# Nanobody edits against a Myxococcales carrier domain-containing protein

The target is a carrier domain-containing protein from a Myxococcales bacterium.

Target sequence, possibly one domain of the protein: MNHTAEHIERLLLKEIADVCPELSASELRVDASLTADLGLDSLCLTSLFSMIKREIGAIELSSWFIRASNSGIDTIASLAEHLACAAQRRAA

Starting nanobody, numbered sequentially along the chain: QVQLQESGGGLEQAGDSLRLSCAASGLTDRIYRLGWFRQAPGKEREFVAYIYPSTGNTYYTNSVKGRFTISRDNAKNTVYLQMNSLKPEDTAVYYCARIVLRLGATLVSSADYWGQGTQVTVSS

Folding the sequences together gives this model.
Amino acid sequence: MNHTAEHIERLLLKEIADVCPELSASELRVDASLTADLGLDSLCLTSLFSMIKREIGAIELSSWFIRASNSGIDTIASLAEHLACAAQRRAA
Amino acid sequence: QVQLQESGGGLEQAGDSLRLSCAASGLTDRIYRLGWFRQAPGKEREFVAYIYPSTGNTYYTNSVKGRFTISRDNAKNTVYLQMNSLKPEDTAVYYCARIVLRLGATLVSSADYWGQGTQVTVSS
């Protein structure tokens, strides 16, 4: 049981900083929207989602992303909660 | 602006229970973590528990697991800390905080709004 939402938030923050080095440390807060605040393009999003599949697991992200971005809650924290929840279901 | 106000502190005997409340106002529609921290005399502020208001996911520091329960009432924007089986080492000022984790930061350093604190004293 080592994939808490906090642990995943830390992984996401680090990965986003790595794949989008133009972002400043002050922008990398877990309440930042991937699209509206951080402005991640398709290349950055693809790299981020690939890391998620490699490090956390093959978790369904497309439907989450569509709902979250349409509602304006596509934040790092929201993604981390989605991943933590999905990882727990898969561990059964 | 975000405001957090704790209540419910007091003097209790070891083994007793106490429930703290944290009333929050000015919160946005973004997902965030609310939590409890405590500071004993002469010690640094330490993490106790947090909850995500939107999902109810929780996490506790080891010394309170099984004794303390964090919960929420989203309709009232209020978070509770139910403190059972109190011990003298639980004596501290308890603070409510909003936690927005940042790259390379601890939970304490990621708290961007704090309440004023409520004293909990547990005598043996």

All structures and binding effects described here are predicted by computation, and none is measured in a laboratory.

(1) The first candidate applies Y50R+Y52Q to the starting binder's CDR2. Tyr50 only grazes target Thr4 and Glu6, while Tyr52 rests against target Ala5 and Glu81 and hydrogen-bonds to Glu9. The modelled interface deteriorates sharply, and the starting design remains the parent sequence. The candidate has no reliable placement on the target. Glutamine can still form hydrogen bonds but lacks tyrosine's broad ring, which may matter here, although the effect of Arg50 cannot be separated.

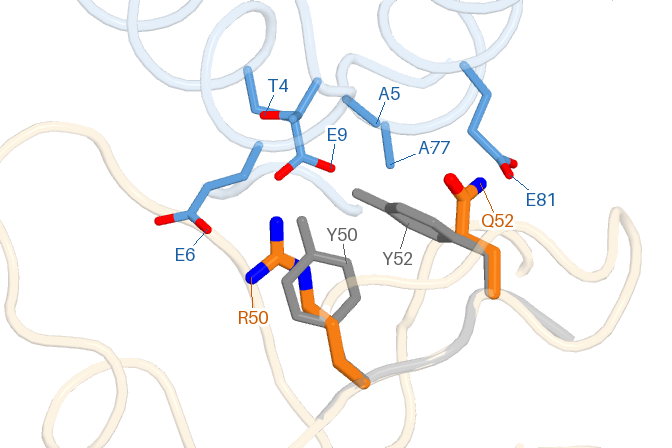
Y52Q and Y50R, laid onto the parent's pose near target Ala5, Glu6, Glu9 and Glu81, with old side chains gray, new ones orange and target residues blue. Dashes in these pictures mark polar contacts in a single prediction; some don't hold up in repeat predictions, and the text doesn't count them.

(2) The edits are I31V+Y32H+Y59F+T106S. In CDR1, Ile31 lies against target Ala77 and Ser78, and Tyr32 has no lasting contact. CDR2 Tyr59 touches target Thr4, and CDR3 Thr106 brushes target Arg10. The result is a large predicted gain, and all four edits enter the parent sequence. Val31 keeps isoleucine's contacts and adds target Glu81, while His32, Phe59 and Ser106 make no steady contact. Binder Arg33 now meets target Glu6, though binder Tyr52 and Leu107 lose some packing and Thr55 loses its hydrogen bond to Glu81. Smaller CDR1 side chains may seat better against the helix, but no edit can be credited alone.

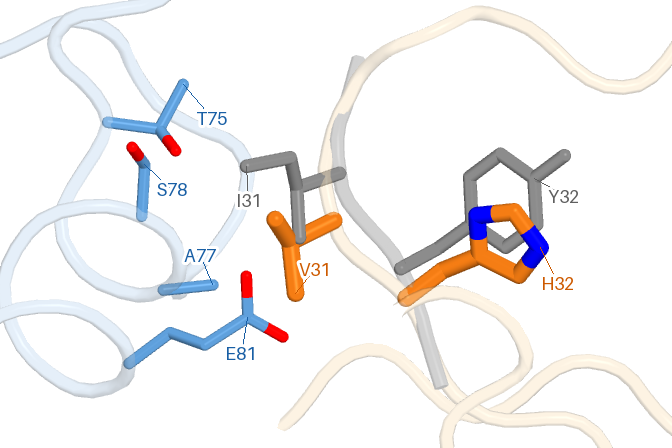
I31V and Y32H beside target Thr75, Ala77, Ser78 and Glu81.

(3) D29F+T55R+L103D+L107H spans all three binding loops. Binder Asp29 and Leu107 lightly touch target Ile73 and Glu6, respectively, and Thr55 leans on target Glu81. Binder Leu103 contacts target Leu13 and Leu28, with a hydrogen bond between its backbone and that of Leu28. The candidate is predicted to diminish binding greatly and is dropped. Its position on the target is uncertain. A plausible contributor is Asp103, since a carboxylate is costly to bury among leucines.

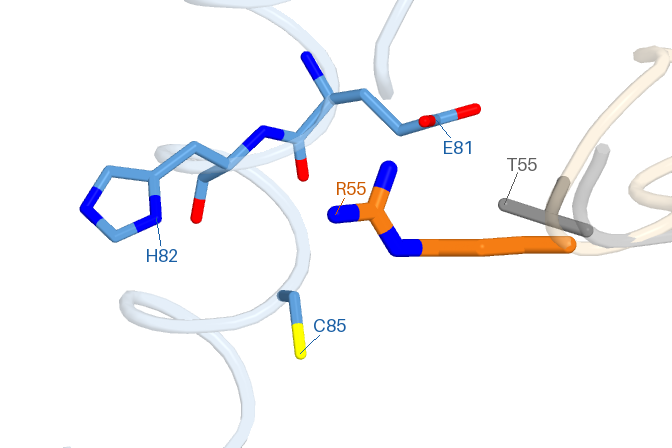
T55R, overlaid on the parent's pose near target Glu81, His82 and Cys85.

(4) In N57S+R102G, CDR2 Asn57 has no persistent target contact, and CDR3 Arg102 lies against target Arg29. A large predicted loss follows, so the parent sequence stands. No dependable complex emerges. Although both arginines are positive, their flat guanidinium groups can stack. Glycine would remove any such packing and could also loosen the loop.

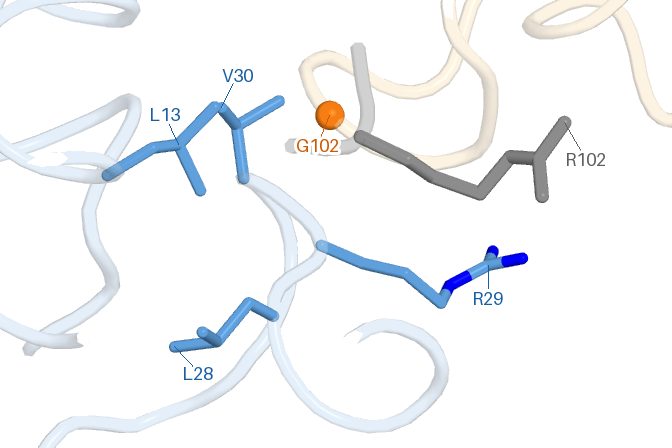
R102G, placed on the parent's pose beside target Leu28, Arg29 and Val30.

(5) This candidate carries Y52N+L101F+L103V+D112E. Binder Tyr52 touches target Ala5 and hydrogen-bonds to Glu9. In CDR3, Leu101 sits against target Arg10, Leu13 and Val30 and pairs backbones with Val30, Leu103 meets target Leu13 and Leu28, and Asp112 forms a salt bridge with target Arg29. The modelled interface deteriorates severely, and the edits are discarded. The binding arrangement is unresolved. The CDR3 edits preserve hydrophobicity or charge but alter shape, so fit may matter as much as chemical class, though losing the Tyr52 ring could also be responsible.

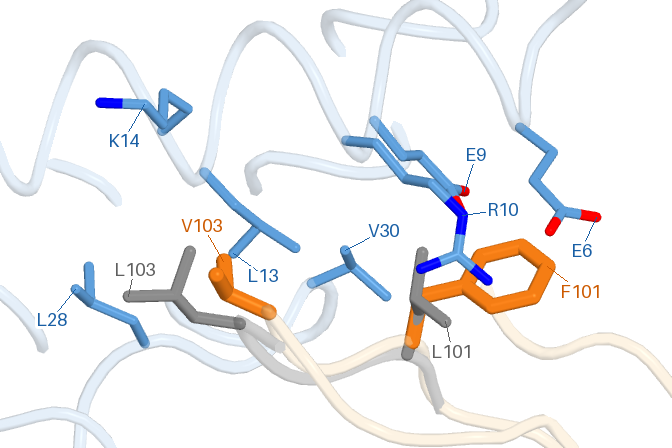
L101F and L103V, superposed on the parent's pose near target Arg10, Leu13, Leu28 and Val30.

(6) T55S+R102G replaces binder Thr55, which rests on target Glu81, and Arg102, which rests on target Arg29. The predicted loss is large, and neither edit is kept. Again no trustworthy placement is found. Serine retains threonine's hydroxyl and is the milder change, so suspicion falls on the glycine shared with candidate 4.

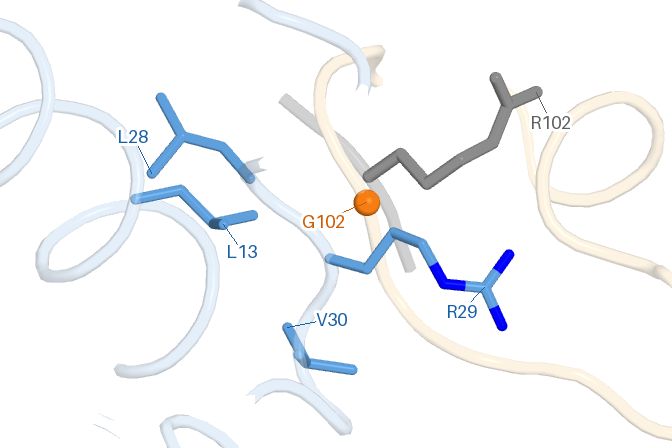
R102G, laid onto the parent's pose near target Leu13, Arg29 and Val30.

(7) The edits are D29E+R30N+Y50S+V100T. Binder Asp29 skims target Ile73, while Arg30 forms a salt bridge with target Asp37, hydrogen-bonds to the Asp31 backbone and touches Thr75. Binder Tyr50 now contacts and hydrogen-bonds to target Glu6, and Val100 lies against target Arg29 and Asp31. The set is predicted to diminish binding sharply and is not retained. It gives no well-defined complex. Asparagine lacks arginine's charge and reach, and serine is probably too short to reach Glu6, so several polar links may be lost together.

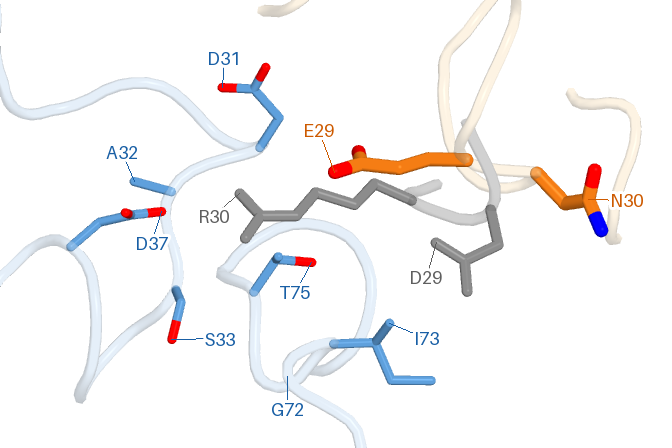
R30N and D29E, overlaid on the parent's pose near target Asp31, Asp37, Ile73 and Thr75.

(8) S54R+T55N changes neighbouring CDR2 residues. Ser54 hydrogen-bonds to target Glu81, and Thr55 lies against the same glutamate. The modelled interface deteriorates greatly, leaving the parent sequence unchanged. The candidate cannot be positioned with confidence. Arginine complements glutamate in charge, but this turn may sit too close to the helix to accommodate larger side chains.

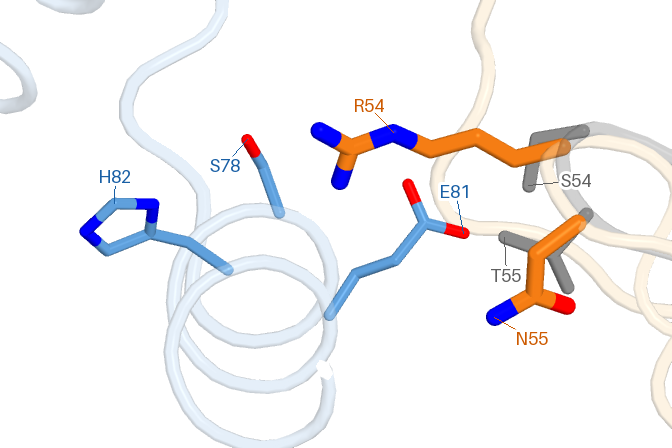
S54R and T55N, placed on the parent's pose beside target Ser78, Glu81 and His82.

(9) G56D+R102G alters CDR2 Gly56, which has no steady target contact, and CDR3 Arg102, the neighbour of target Arg29. The outcome is a large predicted loss, and the candidate is set aside. Its placement is unreliable. R102G has now fared this way with three different partner edits, which suggests that it is harmful, although it is not tested alone. Asp56 could also strain the turn or repel the target's glutamates.

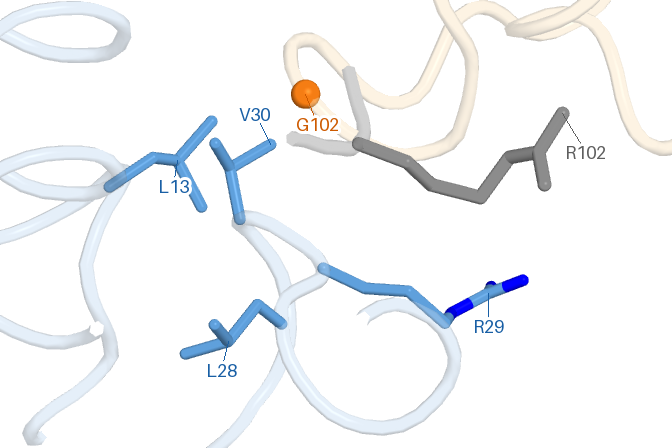
R102G, superposed on the parent's pose next to target Leu28, Arg29 and Val30.

(10) The candidate is D29F+V31I+Y52R+D112N. Binder Asp29 grazes target Ile73, and Val31 contacts target Ala77, Ser78 and Glu81. Binder Tyr52 engages target Ala5 and Glu9, and Asp112 pairs with target Arg29. These edits are predicted to diminish binding substantially and are not adopted. No credible arrangement is obtained. Neutral Asn112 cannot keep the salt bridge, Arg52 gives up the aromatic ring, and Ile31 reverses part of candidate 2. Any of these could contribute.

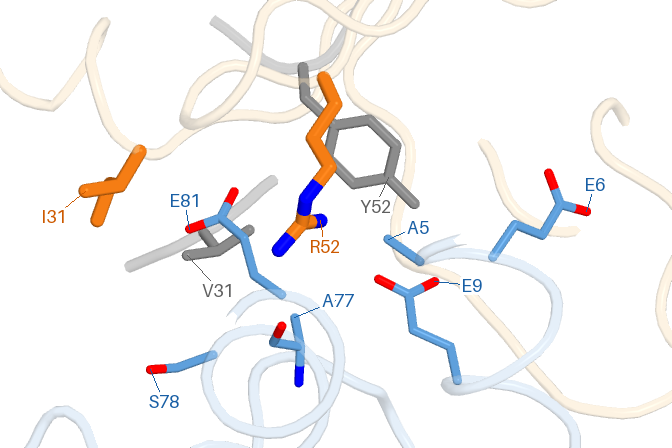
Y52R and V31I, laid onto the parent's pose near target Ala5, Glu9, Ala77 and Glu81.

(11) P53L+T55S edits CDR2, where Pro53 has no lasting target contact and Thr55 leans on target Glu81. The modelled interface improves, and both edits join the parent sequence. Ser55 hydrogen-bonds to Glu81, while Leu53 makes no steady contact. CDR1 also shifts: Val31 loses its contacts, His32 hydrogen-bonds to target Thr75 and touches Ala77, and Asp29 settles against target Ile73. Removing the proline's constraint or the threonine's methyl group may let the loops reseat. The result also supports R102G as the likelier problem in candidate 6.

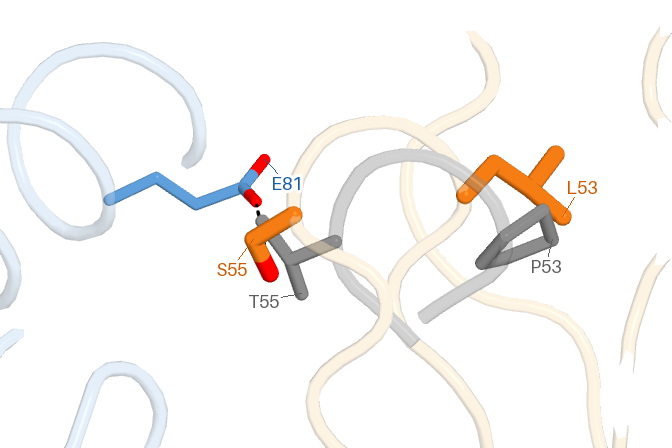
T55S and P53L, shown with target Glu81.

(12) D29F+H32Y+Y52R+L107P is made on the updated parent sequence. Binder Asp29 touches target Ile73, His32 hydrogen-bonds to target Thr75 and lies against Ala77 and Ser78, and Leu107 brushes target Glu6. Binder Tyr52 contacts target Ala5, Glu9 and Glu81, hydrogen-bonding to Glu9 and the Glu6 backbone. The predicted loss is large, and the parent sequence is retained. Yet Arg52 forms salt bridges with target Glu6, Glu9 and Glu81, Phe29 adds target Gly72, and Tyr32 hydrogen-bonds to target Thr75 and Ser78. Pro107 has no steady contact. Binder Arg33 and Tyr50 lose their bonds to Glu6, so Arg52 may partly displace existing interactions, but the contacts do not explain so large a loss.

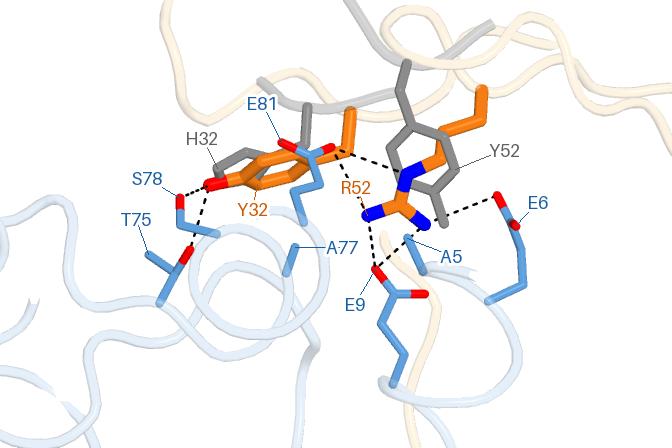
Y52R and H32Y among target Glu6, Glu9, Thr75, Ser78 and Glu81.

(13) H32N+R33K+Y52A+R102N replaces binder His32 at target Thr75, Ala77 and Ser78, and Arg33, which forms salt bridges with target Glu6 and Glu9. It also replaces Tyr52, beside target Ala5, Glu9 and Glu81, and Arg102, beside target Arg29. The modelled interface deteriorates markedly, and the edits go no further. The complex is poorly determined. Alanine removes tyrosine's ring and hydroxyl, and lysine keeps the charge without arginine's forked tip, so the hold on the acidic helix probably suffers.

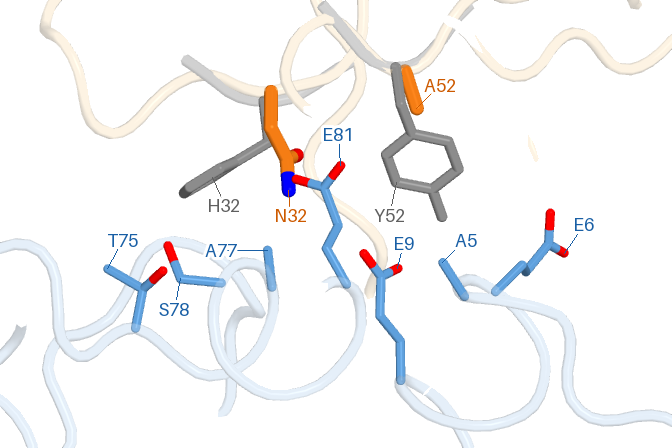
Y52A and H32N, overlaid on the parent's pose near target Ala5, Glu9, Thr75 and Glu81.

(14) V100I+L103Q is confined to CDR3. Val100 lies against target Arg29 and Asp31, and Leu103 now contacts target Leu13 and Lys14. There is a predicted loss, less severe than the earlier ones, and the parent sequence stays. Ile100 keeps valine's contacts. Gln103 touches target Leu13, Ala17 and Leu28 and hydrogen-bonds to the backbones of Lys14 and Leu28. Binder Asp112 regains its salt bridge with target Arg29, but binder Arg30, His32 and Arg98 lose polar links to target Gly72, Thr75 and Asp31, respectively. A polar amide may suit this largely hydrophobic patch less well, or the edits may shift the binder slightly.

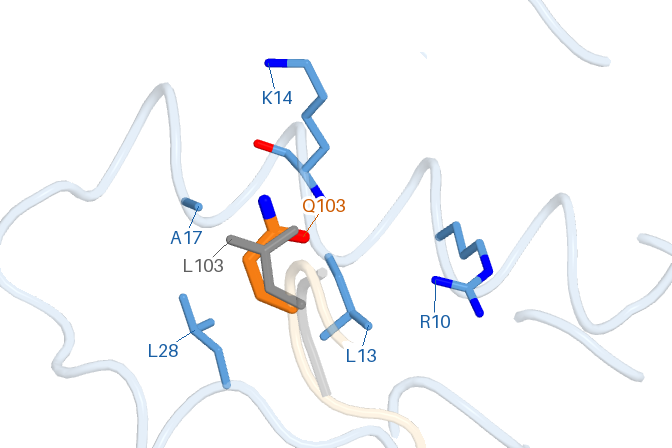
L103Q beside target Leu13, Lys14, Ala17 and Leu28.

(15) In H32L+L101R, binder His32 supplies the hydrogen bond to target Thr75, and Leu101 nestles among target Arg10, Leu13 and Val30. The pair is predicted to diminish binding strongly and is dropped. No reliable pose is found. A leucine side chain cannot hydrogen-bond to Thr75, and Arg101 would push a positive charge into a hydrophobic site bordered by target Arg10.

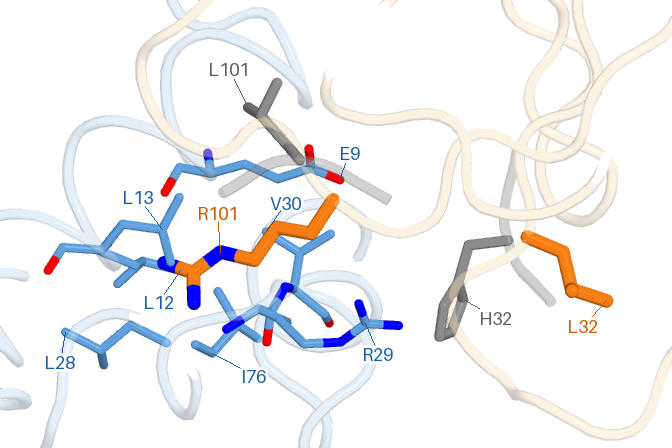
L101R and H32L, placed on the parent's pose, with target Leu13, Leu28, Val30 and Ile76.

(16) H32Y+R33E changes adjacent CDR1 residues. His32 meets target Thr75, Ala77 and Ser78, and Arg33 pairs with target Glu6 and Glu9. A large predicted loss leaves the parent sequence in place. The model cannot settle on a placement. Charge reversal is the likelier cause, because Glu33 would face target glutamates, whereas Tyr32 is compatible with a defined complex in candidate 12.

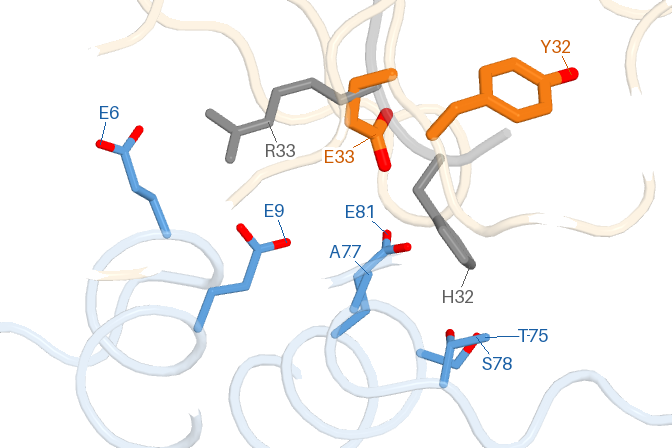
H32Y and R33E, superposed on the parent's pose near target Glu6, Glu9, Thr75 and Ser78.

(17) The edits are R30S+R98Y+R102I+L107R. Binder Arg30 pairs with target Asp37, touches Thr75 and hydrogen-bonds to the Asp31 and Gly72 backbones. Binder Arg98 forms a salt bridge with target Asp31 and, like Arg102, lies near target Arg29, while Leu107 skims target Glu6. The modelled interface deteriorates steeply, and none is carried forward. The binding geometry is uncertain. Any relief of repulsion from Arg29 is probably outweighed by losing the links to the target's aspartates.

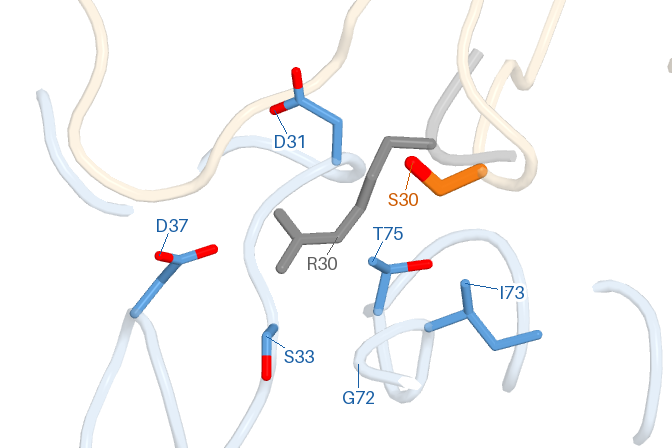
R30S, laid onto the parent's pose near target Asp31, Asp37, Gly72 and Thr75.

(18) L101Y+L107I alters CDR3 Leu101, which sits against target Arg10, Leu13 and Val30, and Leu107, in marginal contact with target Glu6. The predicted loss is large, so the parent sequence holds. Tyr101 keeps leucine's contacts, including the backbone pairing with Val30, and adds a hydrogen bond to Arg10. Ile107 makes no steady contact. Binder Asp112 pairs with target Arg29, but binder Arg33, Arg98 and Ala105 lose polar links to target Glu6, Asp31 and Arg10, respectively. The larger ring may wedge the surfaces apart, consistent with the earlier candidates that enlarge position 101.

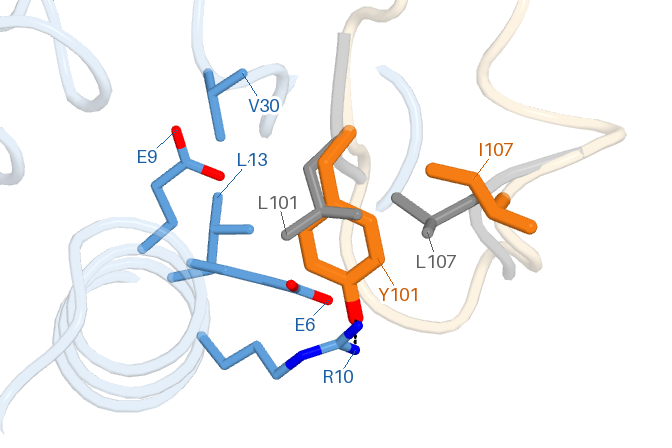
L101Y and L107I with target Glu6, Arg10, Leu13 and Val30.

(19) R30N+H32Y+L101F+L103F edits CDR1 and CDR3. Binder Arg30 pairs with target Asp37, His32 hydrogen-bonds to target Thr75, and Leu101 and Leu103 both contact target Leu13. The candidate is predicted to diminish binding greatly and is not kept. It has no dependable placement. Phenylalanines may crowd the patch around Leu13, while Asn30 cannot maintain the salt bridge.

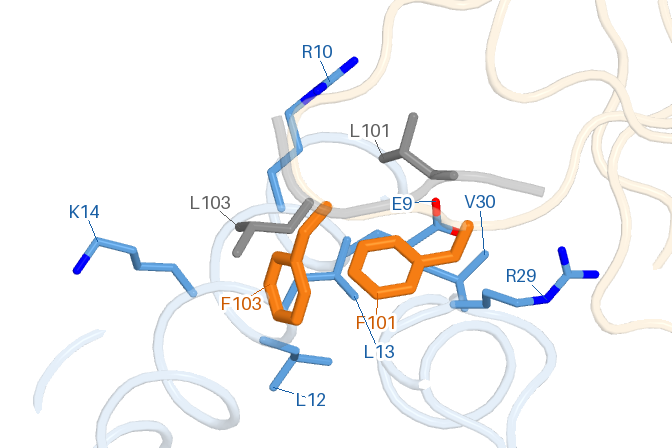
L101F and L103F, overlaid on the parent's pose near target Arg10, Leu13, Lys14 and Val30.

The best design overall is candidate 11, which carries I31V+Y32H+P53L+T55S+Y59F+T106S. It has a confidently modelled interface and a large predicted gain over the starting nanobody.

Final sequence: QVQLQESGGGLEQAGDSLRLSCAASGLTDRVHRLGWFRQAPGKEREFVAYIYLSSGNTFYTNSVKGRFTISRDNAKNTVYLQMNSLKPEDTAVYYCARIVLRLGASLVSSADYWGQGTQVTVSS

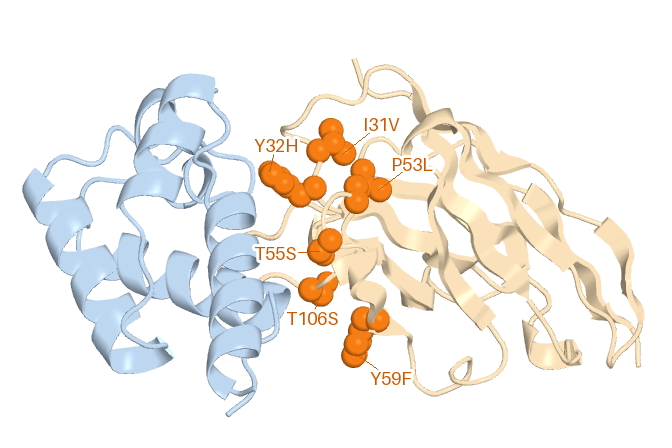
The whole final complex, with the target pale blue, the binder pale orange and side chains that differ from the start as orange spheres.

Because every candidate combines edits, the preferences at individual positions are inferences. The predictions favor leucine-sized hydrophobic side chains at binder positions 101 and 103, against the patch around target Leu13, with Leu101 pairing backbones with target Val30. They favor arginines facing the target's acidic groups: binder Arg30 at Asp37, Arg33 at Glu6 and Glu9, and Arg98 at Asp31. Binder Arg102 appears worth keeping against target Arg29 despite their like charges.

The predictions also favor tyrosines at binder positions 50 and 52 for hydrogen bonds to target Glu6 and Glu9, a small hydroxyl side chain at 55 for target Glu81, and histidine at 32 for target Thr75. They disfavor aromatic or charged residues at 101 and 103, glycine at 102, an acid at 33, and bulk at 54 and 55. In these models, a new hydrogen bond or salt bridge is no assurance of a gain when established ones are lost elsewhere.